Side-chain choices in a nanobody against a UPF0235 protein

The starting design was a nanobody modelled against the UPF0235 protein F2940_03195 from an Actinomycetota bacterium, using all three CDR loops and part of its framework. The structures and binding effects described here are computer predictions, not experimental results. Residues are numbered sequentially along each chain, not by an antibody scheme.

Target sequence: MNDPHLWWEGTATGMNLFVRVVPGAKKSEIAAITAEYVRIRLHAQAVEGQANAELLRFIAQWCNVRKSAVSLVNGEHARLKKVAIDGLYCPPDTTMF

Starting nanobody: QVQLVESGGGLVQAGGSLRLSCAASGFTSSSNIMYWYRQAPGKEREWVAAITSDGGTIRYADSVKGRFTISRDNAKNTVYLQMNSLKPEDTAVYYCNVVEFRDGVLIKGYWGQGTQVTVSA

Modelled complex:
């Protein structure tokens, strides 16, 4: 039914990142990277608009791109979000995790 | 520590084929994803293909679908990229990248030094 995915994939204009969010954290941080998604703790209330805004801000910071390059493509699956990053064709250096 | 050695690059005419290999050693986990990336002069590094250690997930960039095939031989810890119907636009240094997982969580990633592929018109 669902297509399997990896925690990120390339696109014609950049990449997509697959994310699960945990709101209400004391700071925004990458909690783990699994084969299928990045788990991100967010310094934001568990209110979807606030959490989504902080998610995009945090990803832009983590990837060192402008905030305007980061957008939420698909968020109707509350556990799993798809985030597009334009102009970035692979994730940040994973040798540092 | 993981070491990755790419091989199989070279010069080929458009329409030809090459097979790249990435031999890996030093894994501390049996769970990993192996990737091919490429970088043309003056361009950003871009993802080409990925395969999980169990072979259950294989993914390709749109620009190579139908022409490239990724596979792996787990007994040899080697991933392959069969590249058919090559175009001058495929000219790049091709890099192998691997990320290891333990208990479902990424622990470390590694890059190879790359192998040159040049496709002449």
């Amino acid at each position: 039914m669902n297509d399997p995915h990896l925690w990120w994939e390339g696109t014609a204009t950049g990449m997509n990142l697959f994310v699960r969010v945990v709101p209400g954290a004391k700071k925004s941080e990458i909690a783990a990277i699994t084969a299928e998604y990045v788990r991100i703790r967010l310094h934001a209330q568990a209110v979807e608009g606030q959490a989504n805004a902080e998610l995009l801000r945090f990803i832009a910071q983590w990837c060192n791109v402008r905030k305007s390059a980061v957008s939420l493509v698909n968020g109707e699956h509350a556990r799993l979000k798809k985030v597009a990053i334009d102009g970035l064709y692979c994730p940040p250096d994973t040798t540092m995790f | 520590q993981v070491q990755l050695v790419e091989s199989g690059g070279g010069l080929v005419q458009a329409g030809g084929s090459l097979r790249l290999s990435c031999a890996a050693s030093g894994f501390t986990s049996s769970s990993n994803i192996m990737y091919w990336y490429r970088q043309a002069p003056g361009k950003e590094r871009e993802w080409v293909a990925a395969i999980t250690s169990d072979g259950g997930t294989i993914r390709y960039a749109d620009s190579v679908k139908g022409r490239f095939t990724i596979s792996r031989d787990n007994a040899k810890n080697t991933v392959y990229l069969q590249m058919n119907s090559l175009k001058p636009e495929d000219t790049a240094v091709y890099y192998c990248n691997v990320v290891e997982f333990r208990d479902g969580v990424l622990i470390k990633g590694y890059w190879g030094q790359g192998t040159q592929v040049t496709v002449s018109a």

In CDR1, the binder's Ile33 lay against target Leu6 and Ala35, while its Tyr35 hydrogen-bonded to target Trp7 and rested on Trp8. Framework residues Tyr37 and Trp47 also met that tryptophan. In CDR2, Thr57 and Arg59 touched target Leu6, and the arginine hydrogen-bonded to the backbone of Pro4. In CDR3, Phe101 covered target Thr34 and Ala35, and Leu106 lay against the target's own Ile33, their backbones joined by a hydrogen bond. Each trial made one mutation in the working design, the best so far, and was compared with it.

Trial 1 put valine in place of the binder's Ile33, and the predicted effect was negative. Isoleucine had reached target Leu6 and Ala35, whereas the valine variant could not be placed reliably. Being a carbon shorter, valine may have underfilled this nonpolar spot.

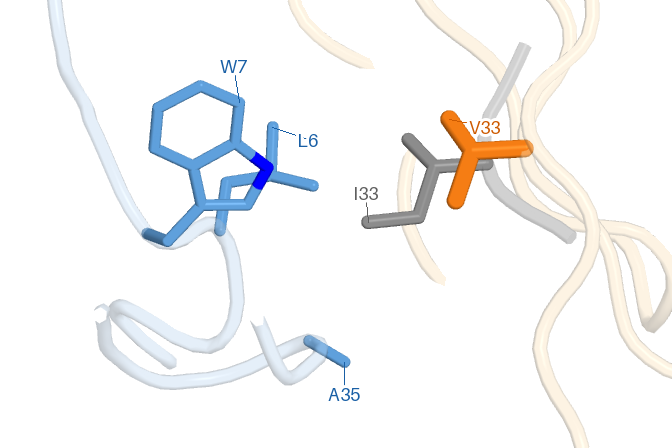
Valine in place of binder Ile33 near target Leu6, Trp7 and Ala35, with the old side chain gray, the new one orange and target residues blue. The close-ups each come from a single predicted structure, whose polar contacts are dashed; the text follows the consensus of the predictions, so the two can differ.

With proline in place of binder Leu106, trial 2 weakened the modelled interaction and left the binding position uncertain. Proline has no amide hydrogen and restricts the backbone, which could have disrupted the pairing with target Ile33.

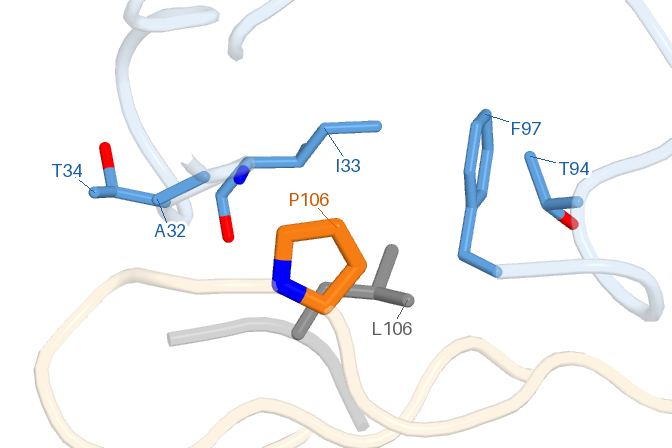
Proline in place of binder Leu106, overlaid on the earlier pose, near target Ala32, Ile33 and Thr34.

Trial 3, tryptophan in place of binder Gly104, had a negative predicted effect. Glycine had only grazed target Ile33, Thr34 and Ala35. No dependable arrangement emerged with tryptophan, perhaps because its large ring lacked room.

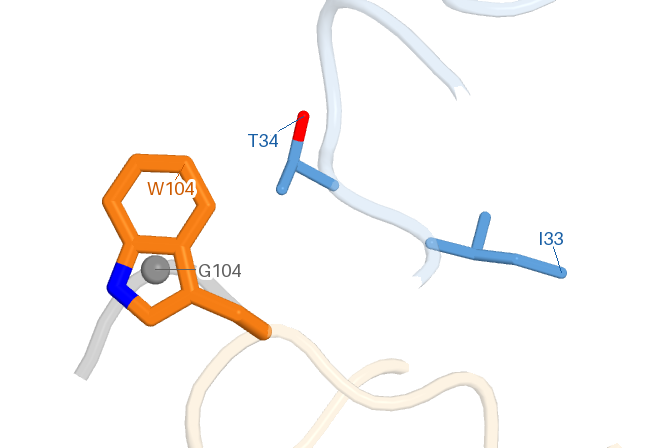
Tryptophan in place of binder Gly104, beside target Ile33 and Thr34.

Trial 4 put isoleucine in place of binder Tyr35, and the modelled interaction got much stronger. The hydrogen bond to target Trp7 disappeared, but isoleucine still lay against Trp8. Binder Ala50 now met Trp8 too, while Tyr37 left it and, along with Trp47, gained contact with target Pro91. A smaller nonpolar side chain probably let the surfaces settle together, outweighing the lost bond. This became the working design.

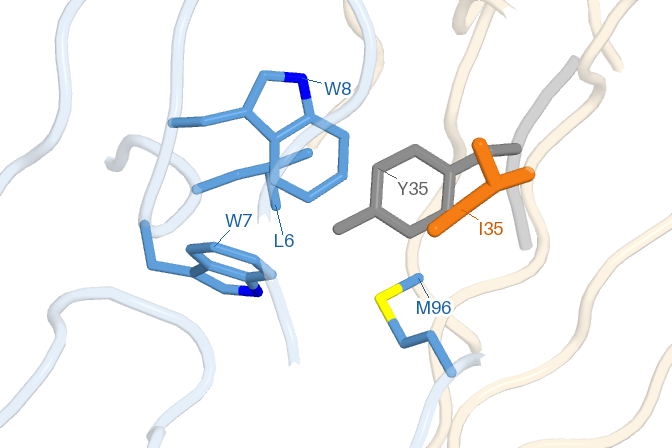
Isoleucine in place of binder Tyr35, with target Leu6, Trp7, Trp8 and Met96.

Histidine in place of binder Ile33 made the modelled interaction much weaker in trial 5. It pressed on target Leu6 and Ala35, which isoleucine by then only brushed, but the nanobody shifted. Binder Trp47 lost target Pro91, Thr57 lost Leu6, and Arg59 lost its bond to Pro4. Closer local contact apparently came at the expense of the wider fit.

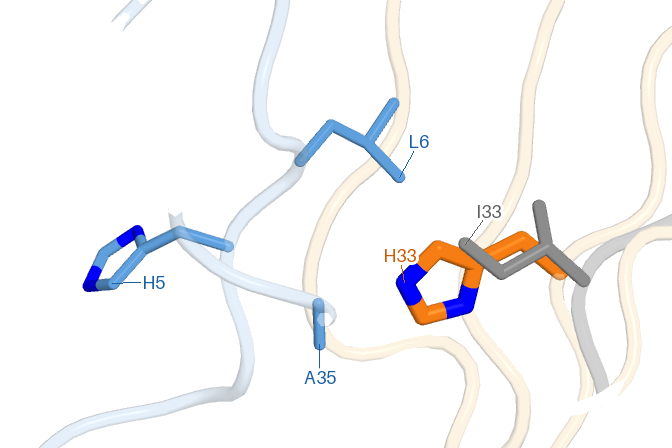
Histidine in place of binder Ile33, near target His5, Leu6 and Ala35.

In trial 6, isoleucine in place of binder Leu106 had a strongly negative predicted effect, and the complex could not be modelled with confidence. The two residues are isomers, but isoleucine branches nearer the backbone, which may have hindered leucine's close approach to target Ile33.

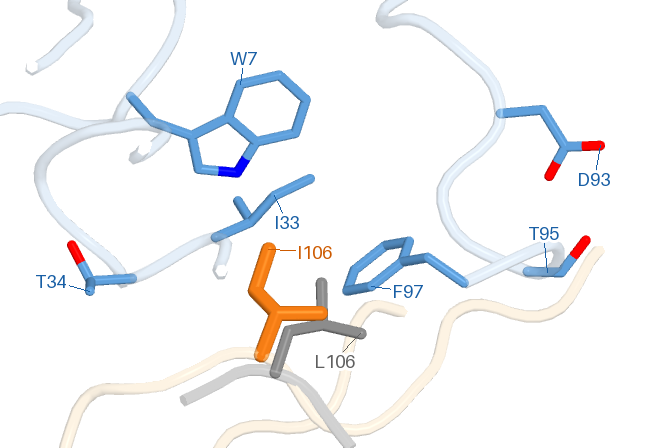
Isoleucine in place of binder Leu106, near target Trp7, Ile33, Asp93 and Phe97.

For trial 7, isoleucine in place of binder Thr57, the predicted effect was positive. Threonine had rested on target Leu6 alone, whereas isoleucine spanned Pro4, His5 and Leu6. The larger hydrocarbon surface seemed to suit this loop, even though a salt bridge between binder Arg59 and target Asp3 was lost. The mutation was carried forward.

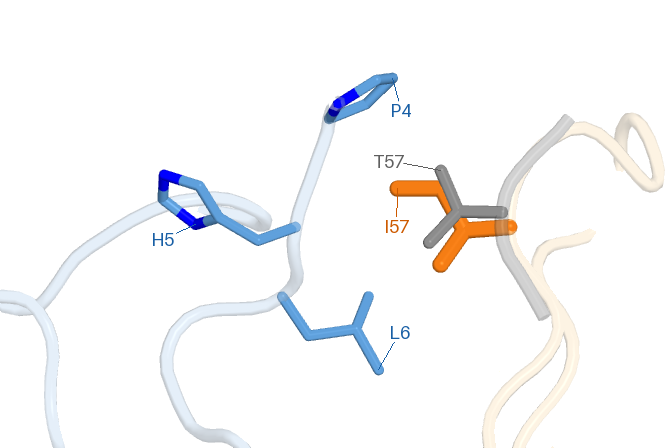
Isoleucine in place of binder Thr57, alongside target Pro4, His5 and Leu6.

Trial 8 put arginine in place of binder Gly104 and greatly weakened the modelled interaction. Where glycine had skimmed target Ile33 through Ala35, arginine left no trustworthy placement. As with tryptophan, bulk was a plausible cause.

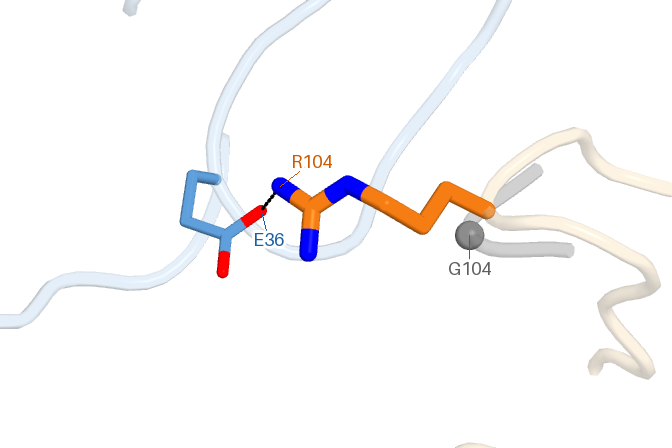
Arginine in place of binder Gly104, with target Glu36.

Glutamine in place of binder Arg59 strengthened the modelled interaction in trial 9. Arginine had hydrogen-bonded to the backbone of target Pro4. Glutamine instead bonded to the backbone at Leu6 and Trp8 and leaned on Leu6. Its amide can both donate and accept hydrogen bonds, which probably suited this stretch of main chain. Binder Ile33 also regained firm contact with Leu6, and binder Asp62 reached target Thr11 and Ala12. Glutamine joined the working design.

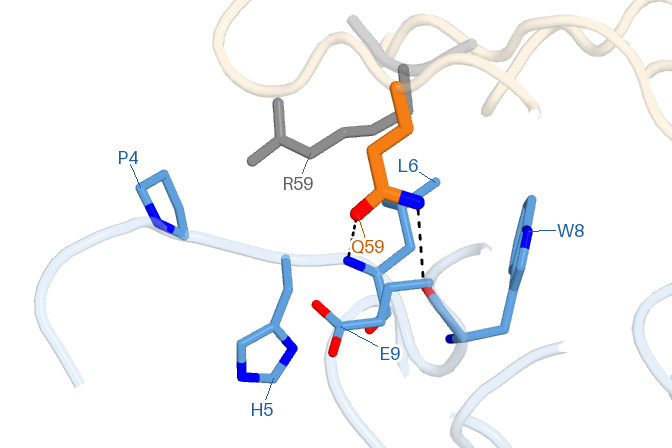
Glutamine in place of binder Arg59, near target Pro4, Leu6, Trp8 and Glu9.

Trial 10, serine in place of binder Gly56, left the modelled interaction essentially unchanged. Glycine had just brushed target Pro4, and serine made no lasting contact, so little seemed at stake. Glycine stayed.

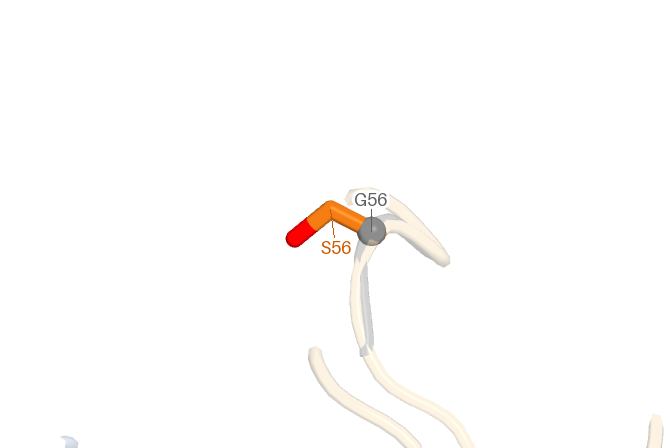
Serine in place of binder Gly56, with no target residue near enough to draw.

With aspartate in place of binder Ser30, the predicted effect in trial 11 was neutral. Neither residue engaged the target consistently, leaving the new charge without an evident partner, and serine was retained.

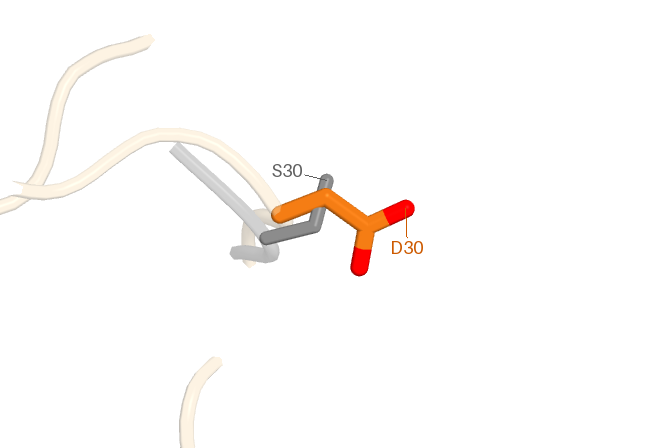
Aspartate in place of binder Ser30, with no target residue in drawing range.

Trial 12 put aspartate in place of binder Gly104, with no appreciable predicted effect. Like glycine, it only grazed target Ile33, Thr34 and Ala35. The position could evidently accept a short side chain, though this one brought no gain and was not kept.

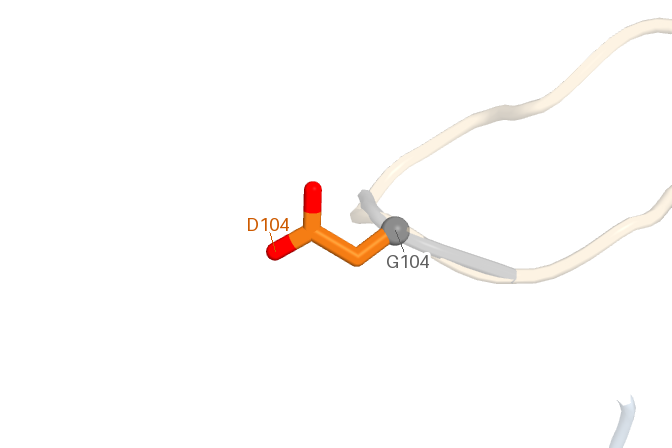
Aspartate in place of binder Gly104, with no target residue close enough to show.

In trial 13, serine in place of binder Ile57 made the modelled interaction far weaker. Firm contact with target Pro4, His5 and Leu6 faded to a light touch. Binder Gln59 lost its bond to Leu6, and Asp62 left target Thr11 and Ala12. New contacts, from binder Trp47 to target Gly10 and from Gln59 to Glu9, did not compensate. Serine, threonine and isoleucine together suggested that nonpolar bulk here steadied the neighboring contacts.

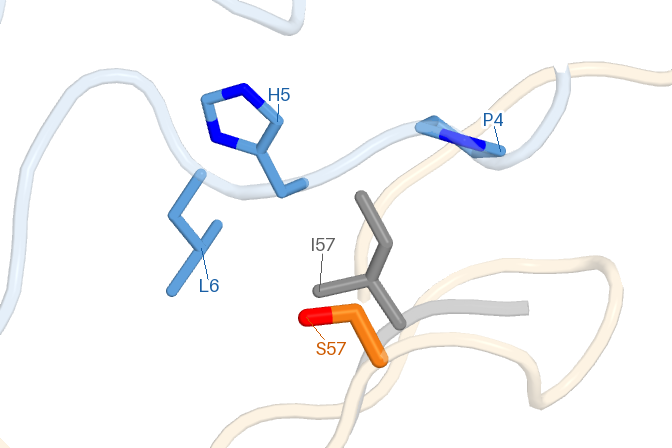
Serine in place of binder Ile57, beside target Pro4, His5 and Leu6.

The predicted effect of trial 14, arginine in place of binder Leu106, was strongly negative. Leucine by then nestled against target Trp7, Ile33 and Asp93 while keeping its backbone bond. With arginine, no convincing complex emerged. A long, charged side chain probably fitted this largely nonpolar site poorly, despite the nearby aspartate.

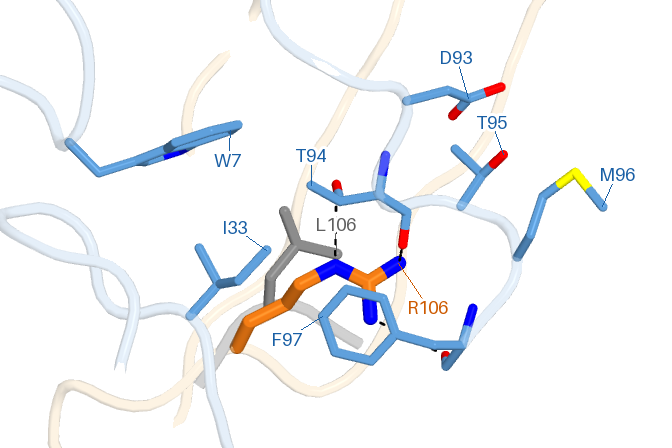
Arginine in place of binder Leu106, among target Trp7, Ile33, Asp93 and Phe97.

Glutamate in place of binder Gly56 left the modelled interaction about the same in trial 15. Glycine's faint touch on target Pro4 gave way to no stable contact, as with serine, suggesting a tolerant position at the rim. The mutation was not adopted.

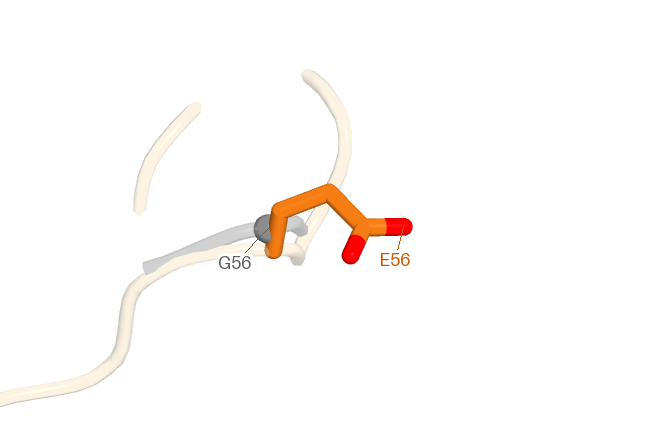
Glutamate in place of binder Gly56, with no target residue near enough to appear.

Trial 16 put tryptophan in place of binder Leu106, and the modelled interaction got much weaker. The local contacts did not explain this, since tryptophan still met target Trp7, Ile33 and Asp93 and kept the backbone bond. Elsewhere, binder Val105 lost target Ala32, and Asp62 lost Thr11 and Ala12, so the larger ring may have nudged the nanobody out of its fit.

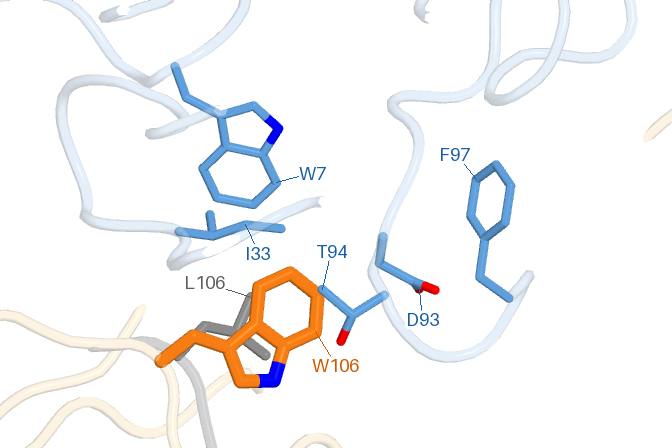
Tryptophan in place of binder Leu106, near target Trp7, Ile33, Asp93 and Phe97.

For histidine in place of binder Phe101, in trial 17, the predicted effect was negative. Phenylalanine had covered target Thr34 and Ala35, but histidine held no consistent contact, although binder Leu106 now reached Thr34. The smaller, more polar ring was probably a poorer match for their methyl groups.

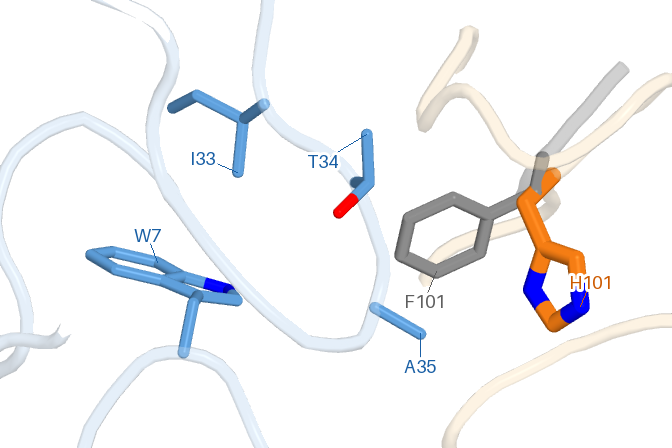
Histidine in place of binder Phe101, near target Trp7, Ile33, Thr34 and Ala35.

The best design overall came from trial 9 and carried isoleucine in place of Tyr35, isoleucine in place of Thr57 and glutamine in place of Arg59. Its modelled interaction was much stronger than the starting design's, and its interface was predicted with confidence.

Final nanobody: QVQLVESGGGLVQAGGSLRLSCAASGFTSSSNIMIWYRQAPGKEREWVAAITSDGGIIQYADSVKGRFTISRDNAKNTVYLQMNSLKPEDTAVYYCNVVEFRDGVLIKGYWGQGTQVTVSA

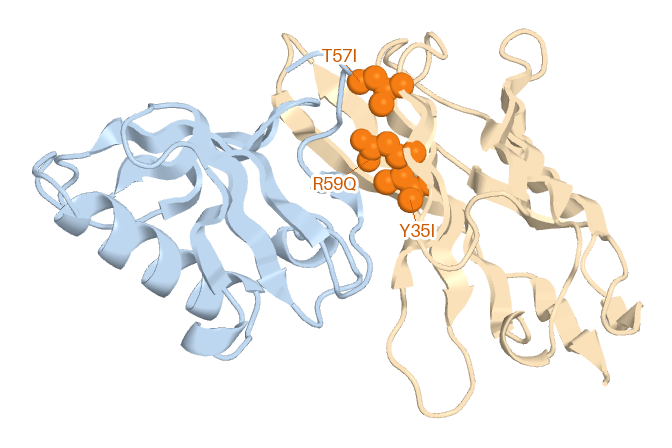
The whole final complex, with the target pale blue, the binder pale orange and side chains that differ from the start as orange spheres.

For this target, the predictions favored well-fitted nonpolar side chains around its Leu6 and Trp8: isoleucine at binder positions 33, 35 and 57, supported by Trp47 and Ala50. They favored glutamine at binder position 59 to hydrogen-bond with the target's backbone. In CDR3, they favored Phe101 over target Thr34 and Ala35, and Leu106 paired with target Ile33. Binder Tyr37, Glu46 and Trp47 together covered target Tyr89 through Pro91, and Asp62 met Thr11 and Ala12, though these framework positions were never varied.

The substitutions tried at binder positions 30 and 56 made little predicted difference. The models argued against valine or histidine at 33, small polar residues at 57, histidine at 101, bulky side chains at 104, and every replacement tried for Leu106, even its isomer.